The starting design is a 94-residue minibinder that lays two helices against a largely helical face of its target, a carrier domain-containing protein from a Caldilineaceae bacterium.

Target: MATKDEISQVVLTTLAEKLDEWTIDHGELTLQTRLINELGLSSIDVVHVLMSINMQLNERLQYGNFMVTEQHKDDVPVEAIVDYIVTSLNEGEDAFLAA

Starting design: DEEEEEEAEEEVEALKKAFDYYLFKLMQLAAKLMGKPDYVEKALDILRKFQRMLKEVEAEDDPEIRAEKMRKMFRKFIKELKELIEELEEAAAQ

Computed backbone of the complex, before any changes:
């Protein structure tokens, strides 16, 4: 069973590694950090991060509902990614389709 | 001329939306193919190509030239994304 603390650590670590690889300056990363307004990430960058998280977790999450739902928002906190992953791993990605 | 600029900006926005749609579709297919590393690497390679080209286009200071470069970039990558998506859909059906 995946916990929010375990997934948060993976997500924040993976994001930090990608930001460093891309030479993007950043402050301390938290669950409240905003991907667009604080980090300046494009859609391409977000897809890179999500694929990297899949590789770290050895999971095949498709993020389809997350990308469609969050794409309509101005900005997304890291916590939204963590919550999506936690719910998907414990309940399956189909849990979002029923909503 | 102003009418033409407005139409060009609307076309770039439409192309960006289409590009994002295919980009997200590519990610979904790559997730399904995580057990087939050659296909995942193809998806990663095209993402790195897009990321580099976008940075080059955004570095253009002249807004009219930048918009033209952006339009050409999106048209090219939408075509490339569609072709790769078709290949990946075949692979995922295996």
């Amino acid at each position: 069973m995946a916990t929010k603390d375990e997934i948060s650590q993976v997500v924040l670590t993976t994001l930090a590694e990608k930001l460093d690889e891309w030479t993007i300056d950043h402050g301390e990363l938290t669950l409240q950090t905003r991907l667009i307004n604080e980090l300046g990430l494009s859609s391409i960058d977000v897809v890179h991060v999500l694929m990297s998280i899949n590789m770290q977790l050895n999971e095949r999450l498709q993020y389809g509902n997350f990308m469609v739902t969050e794409q309509h928002k101005d900005d997304v906190p890291v916590e939204a990614i963590v919550d999506y992953i936690v719910t998907s791993l414990n309940e399956g990605e189909d849990a979002f389709l029923a909503a | 001329d102003e009418e033409e600029e407005e139409e060009a900006e609307e076309e770039v926005e439409a192309l960006k939306k289409a590009f994002d749609y295919y980009l997200f579709k590519l990610m979904q297919l790559a997730a399904k193919l995580m057990g087939k590393p050659d296909y995942v690497e193809k998806a990663l390679d095209i993402l790195r190509k897009f990321q580099r080209m976008l940075k080059e286009v955004e570095a253009e200071d002249d807004p009219e030239i930048r918009a033209e470069k952006m339009r050409k970039m999106f048209r090219k990558f939408i075509k490339e994304l569609k072709e790769l998506i078709e290949e990946l859909e075949e692979a995922a059906a295996q």

The binder's first helix covers the target's nonpolar Ile44, Val47, Leu50, Met51 and Met67 and ends beside the target loop bearing Arg60 and Gln62. Its second helix reaches target Trp22, Asp45 and His48. Nothing here is measured: all structures and effects on binding are computed predictions. Each step makes one edit to the reference, the best binder so far.

Binder Ala31 rests against target Gln62. Is Ala31 to Gly an upgrade for binding? No, it is a predicted downgrade, with no reliable bound arrangement. Glycine probably costs both a small contact and some helix stability.

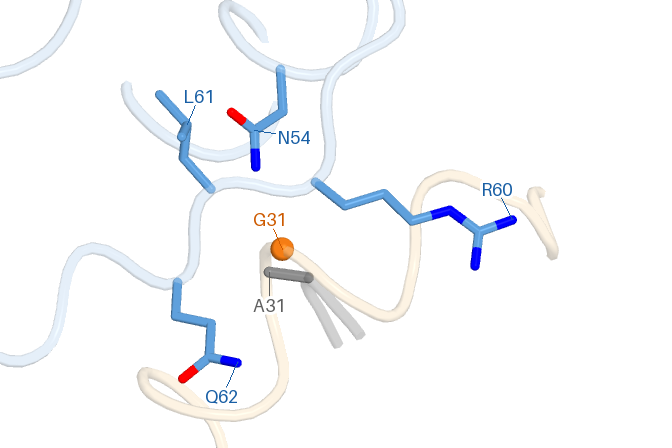
Ala31 to Gly near target Arg60 and Gln62, with the old side chain gray, the new orange and target residues blue. Only one of the repeated predictions is pictured each time, with dashes for its possible hydrogen bonds; some don't hold up in repeat predictions, and the text doesn't count them.

Binder Leu23 touches target Ser43, Ile44 and Val47. True or false: Leu23 to Gly would outperform the reference. False, it is expected to underperform badly, and its placement becomes uncertain. Removing leucine likely leaves a hydrophobic patch uncovered.

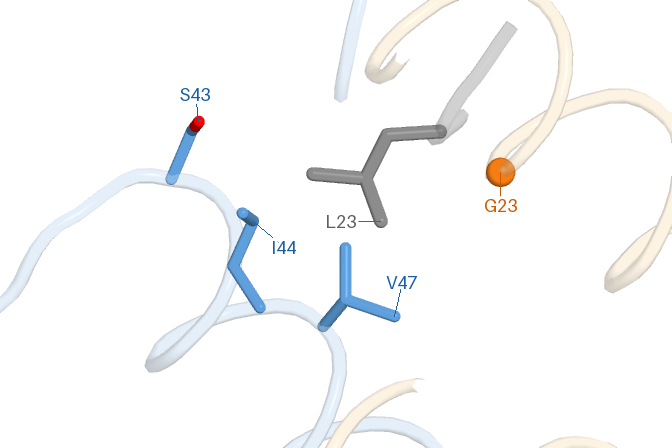
Leu23 to Gly beside target Ser43, Ile44 and Val47.

Binder Ala30 meets target Met51. Does Ala30 to Tyr improve binding? No, the prediction is a regression, without a dependable fit. The ring may need more room than this spot offers.

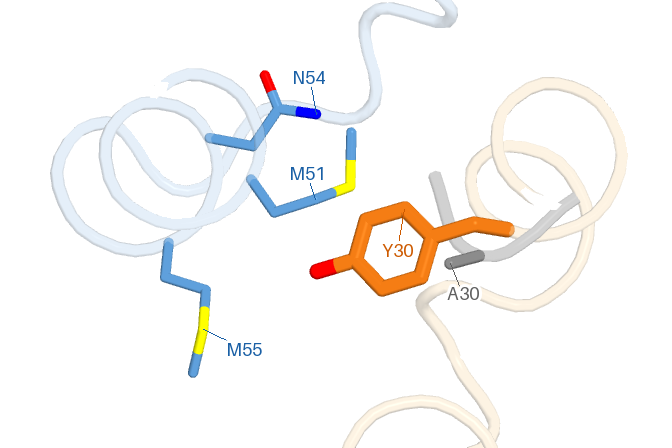
Ala30 to Tyr with target Met51, Asn54 and Met55.

Binder Phe24 lies against target Met67. Is Phe24 to Gly an upgrade? No, it is modelled as a large downgrade, and no convincing complex emerges. Aromatic rings pair well with methionine, and that pairing is presumably missed.

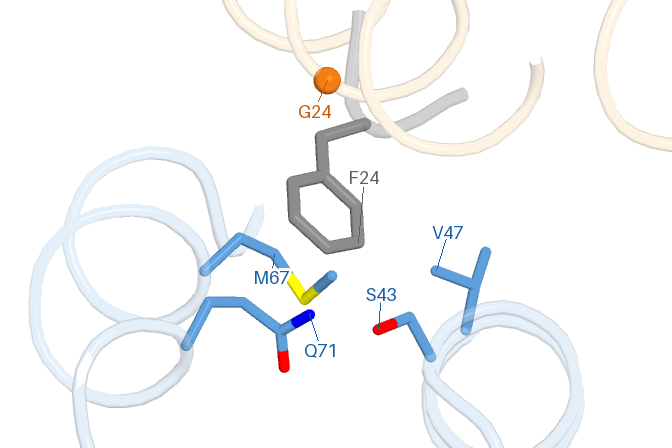
Phe24 to Gly near target Val47, Met67 and Gln71.

True or false: binder Ala31 to Leu, at the contact with target Gln62, would outperform the reference. False, predicted binding falls far short, and the variant cannot be placed reliably. Leucine probably crowds the target loop.

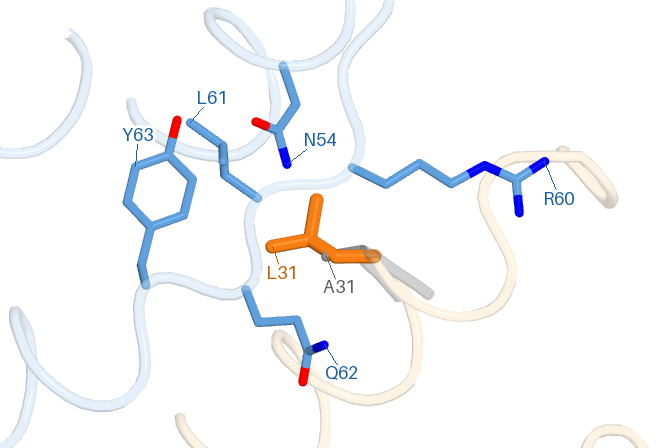
Ala31 to Leu, overlaid on the reference pose, near target Arg60 and Gln62.

Binder Lys32 touches target Gln62 and makes a backbone hydrogen bond to target Arg60. Does Lys32 to Gln represent an improvement? No, a computed regression, with the docking left in doubt. Glutamine has the same backbone, so lysine's reach or charge may matter.

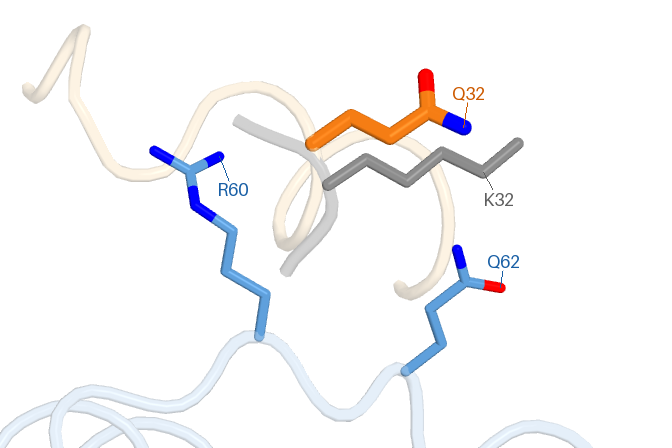
Lys32 to Gln beside target Arg60 and Gln62.

Is binder Ala31 to Phe, replacing the methyl group against target Gln62, an upgrade? No, it is a steep predicted downgrade, yielding no trustworthy interface. A rigid ring seems too bulky this close to the loop.

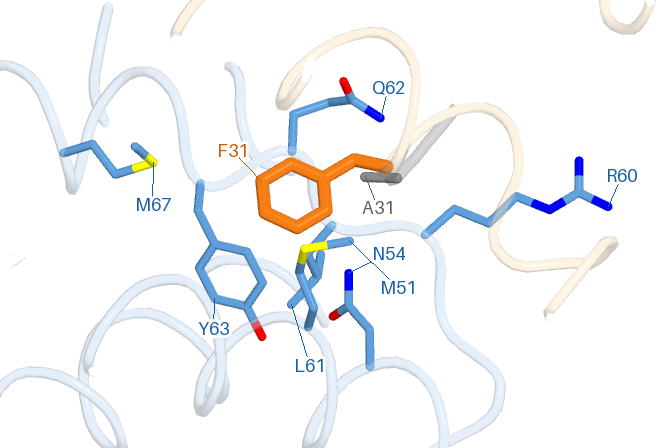
Ala31 to Phe among target Asn54, Arg60, Gln62 and Tyr63.

True or false: binder Phe24 to Ala, trimming the side chain that meets target Met67, would outperform the reference. False, it is expected to underperform, and its position is unresolved. The loss is milder than with glycine, perhaps because alanine supports the helix better.

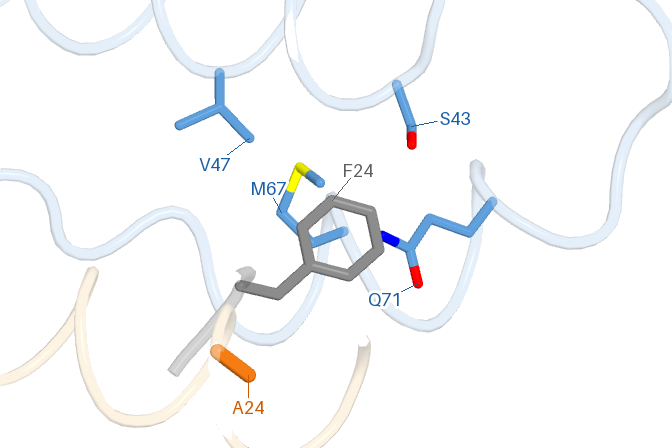
Phe24 to Ala near target Val47, Met67 and Gln71.

Gly35, in the binder's loop, only grazes target Arg60. Does Gly35 to Glu improve binding? No, it is modelled as a regression, with no clear binding mode. An acid near arginine looks attractive, and the contacts do not explain the result.

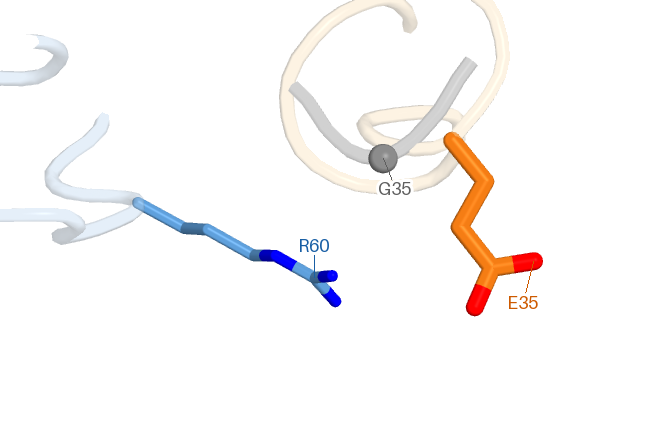
Gly35 to Glu beside target Arg60.

Binder Met27 sits among target Val47, Leu50, Tyr63 and Met67. Is Met27 to Leu an upgrade? Yes, a large predicted upgrade, and this variant becomes the reference. Leu27 trades target Met67 for Met51 and keeps its other partners, while binder Leu26 and Leu47 also pick up that methionine. Branched and less flexible, leucine may seat the helix more snugly on the hydrophobic patch.

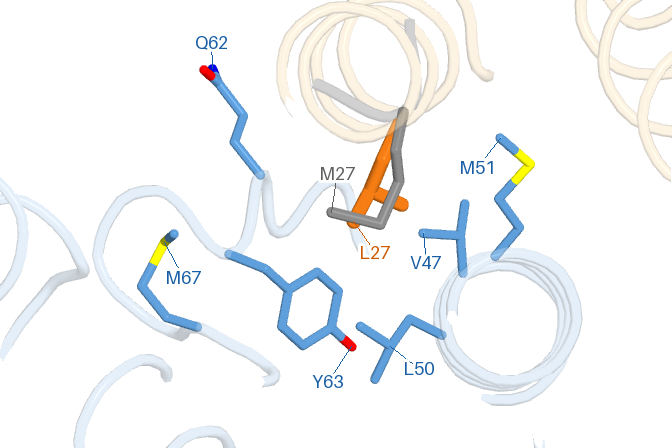
Met27 to Leu among target Val47, Leu50, Met51, Tyr63 and Met67.

Binder Gln28 leans on target Gln62. True or false: Gln28 to Ala would outperform the new reference. False, it is computed to do far worse, without a credible placement. Alanine is probably too short to support this polar edge.

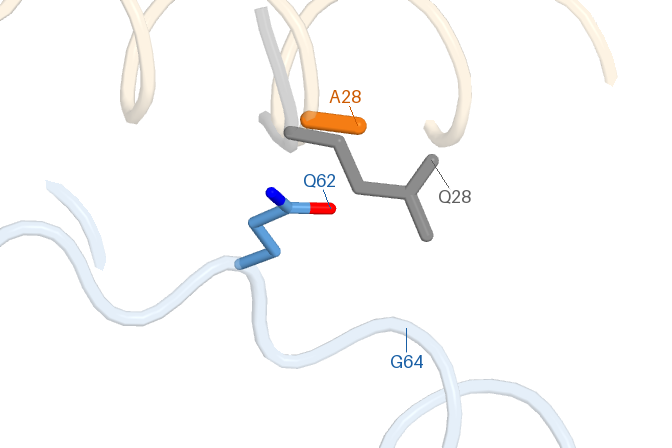
Gln28 to Ala near target Gln62 and Gly64.

Leu47, on the binder's second helix, contacts target Ile44, Val47, His48 and Met51. Does Leu47 to Phe represent an improvement? No, a severe predicted regression that leaves the interface uncertain. This closely surrounded site likely fits leucine's shape better than a broad ring.

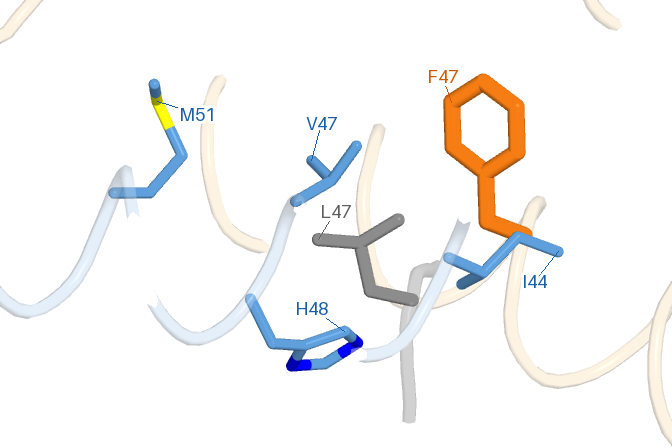
Leu47 to Phe among target Ile44, Val47, His48 and Met51.

Binder Ala31 now touches target Arg60 as well as Gln62. Is Ala31 to Phe an upgrade in this setting? No, it is again a large modelled downgrade, with no secure fit. Binder Leu27 apparently opens no extra room here.

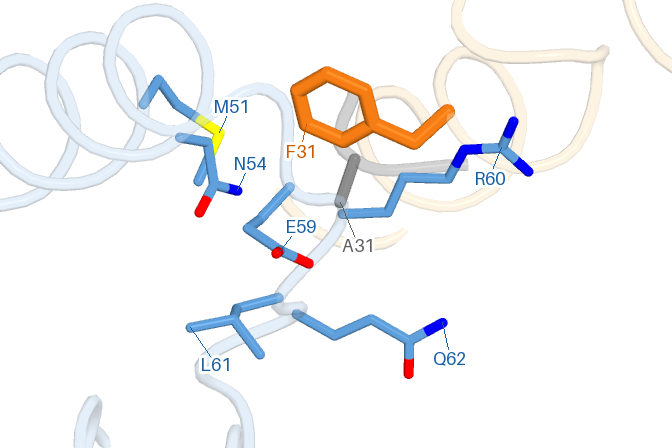
Ala31 to Phe near target Asn54, Arg60 and Gln62.

True or false: binder Ala30 to Ile, enlarging the residue against target Met51, would outperform the reference. False, it is predicted to underperform greatly. Ile30 still meets that methionine, but binder Leu26, Leu27 and Leu44 lose target Met51, Leu50 and Met55, respectively. The added bulk may prop the surfaces apart.

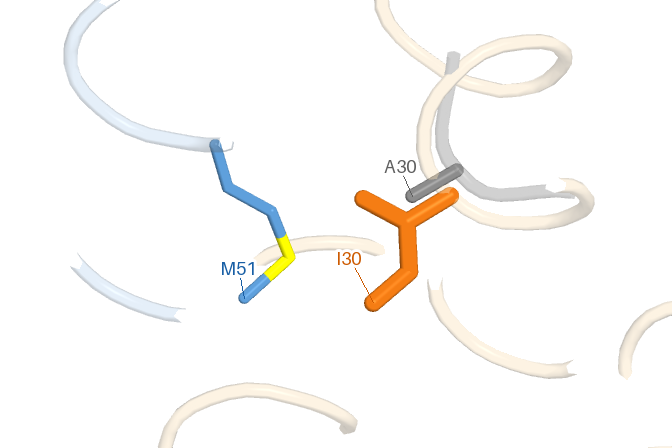
Ala30 to Ile beside target Met51.

Leu44, on the binder's second helix, touches target Met51 and Met55. Does Leu44 to Phe improve binding? Yes, a predicted improvement, and the edit joins Leu27 in the reference. Phe44 keeps both methionines and adds target His48 and Ser52, although binder Leu26 loses target Met51. The ring seems to have space to spread along the target helix.

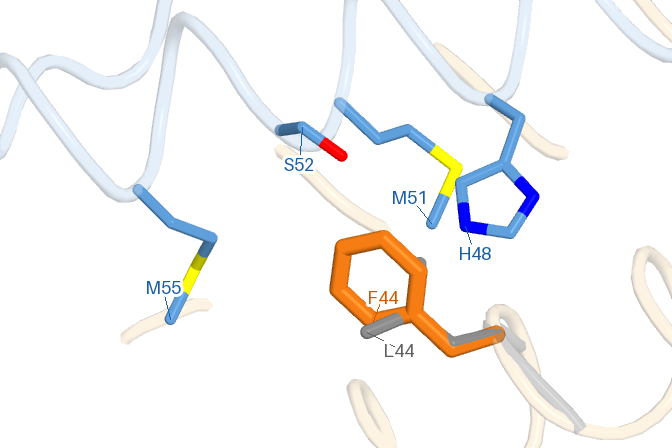
Leu44 to Phe with target His48, Met51, Ser52 and Met55.

Is binder Phe24 to Gln, at the contact with target Met67, an upgrade over this reference? No, it is a major computed downgrade, and the bound arrangement is doubtful. A polar amide is likely a poor substitute for a ring against methionine.

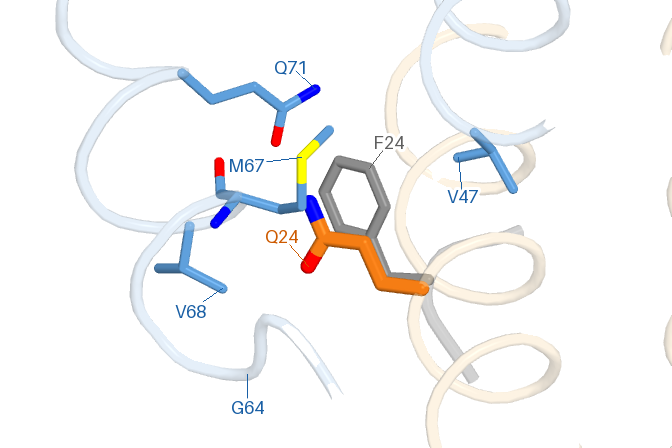
Phe24 to Gln, overlaid on the reference pose, near target Met67 and Gln71.

Binder Asp20 hydrogen-bonds to target Ser43. True or false: Asp20 to Ala would outperform the reference. False, expected binding is much poorer, with no well-defined complex. Alanine's side chain cannot accept that hydrogen bond, which may anchor the first helix.

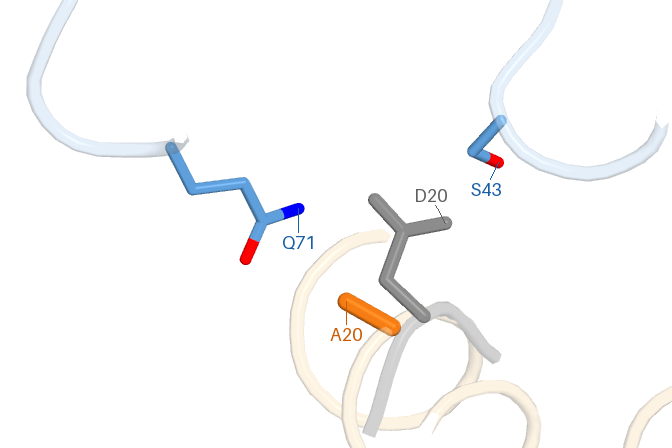
Asp20 to Ala, overlaid on the reference pose, near target Ser43 and Gln71.

Does binder Gly35 to Asp, where the loop brushes target Arg60, represent an improvement? No; predicted binding is about the same, so the reference keeps glycine. Asp35 forms a salt bridge with that arginine and binder Val40 gains target Met55, but binder Leu27 loses target Val47. The gains and the loss may cancel.

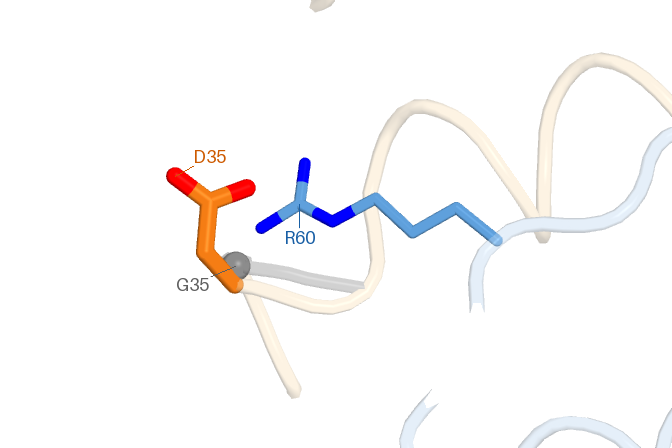
Gly35 to Asp beside target Arg60.

The best design overall carries Met27 to Leu and Leu44 to Phe. It is predicted to bind far better than the start, through a confidently modelled interface.

Final design: DEEEEEEAEEEVEALKKAFDYYLFKLLQLAAKLMGKPDYVEKAFDILRKFQRMLKEVEAEDDPEIRAEKMRKMFRKFIKELKELIEELEEAAAQ

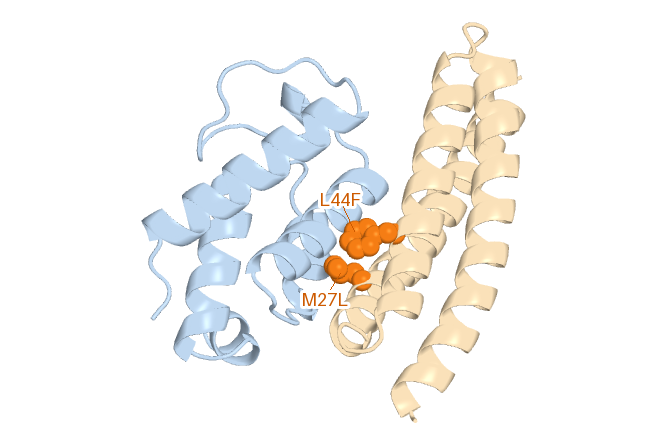
The final complex, with the target pale blue, the binder pale orange and the edited Leu27 and Phe44 side chains as orange spheres.

The predictions favor a closely fitted hydrophobic center. Binder Leu23, Leu27 and Leu47 surround target Val47, while aromatic rings at binder positions 24 and 44 cover the target's methionines. At the edges, they favor keeping binder Asp20 for its hydrogen bond to target Ser43, and binder Gln28 and Lys32 against the target loop. Binder positions 30 and 31 do best with alanine among the residues tried.

They argue against bulk at those alanines, a ring at binder position 47, glycine in the contacting helix, and small or polar replacements for binder Phe24. An acid at binder position 35 brings no predicted benefit, even when it forms a salt bridge.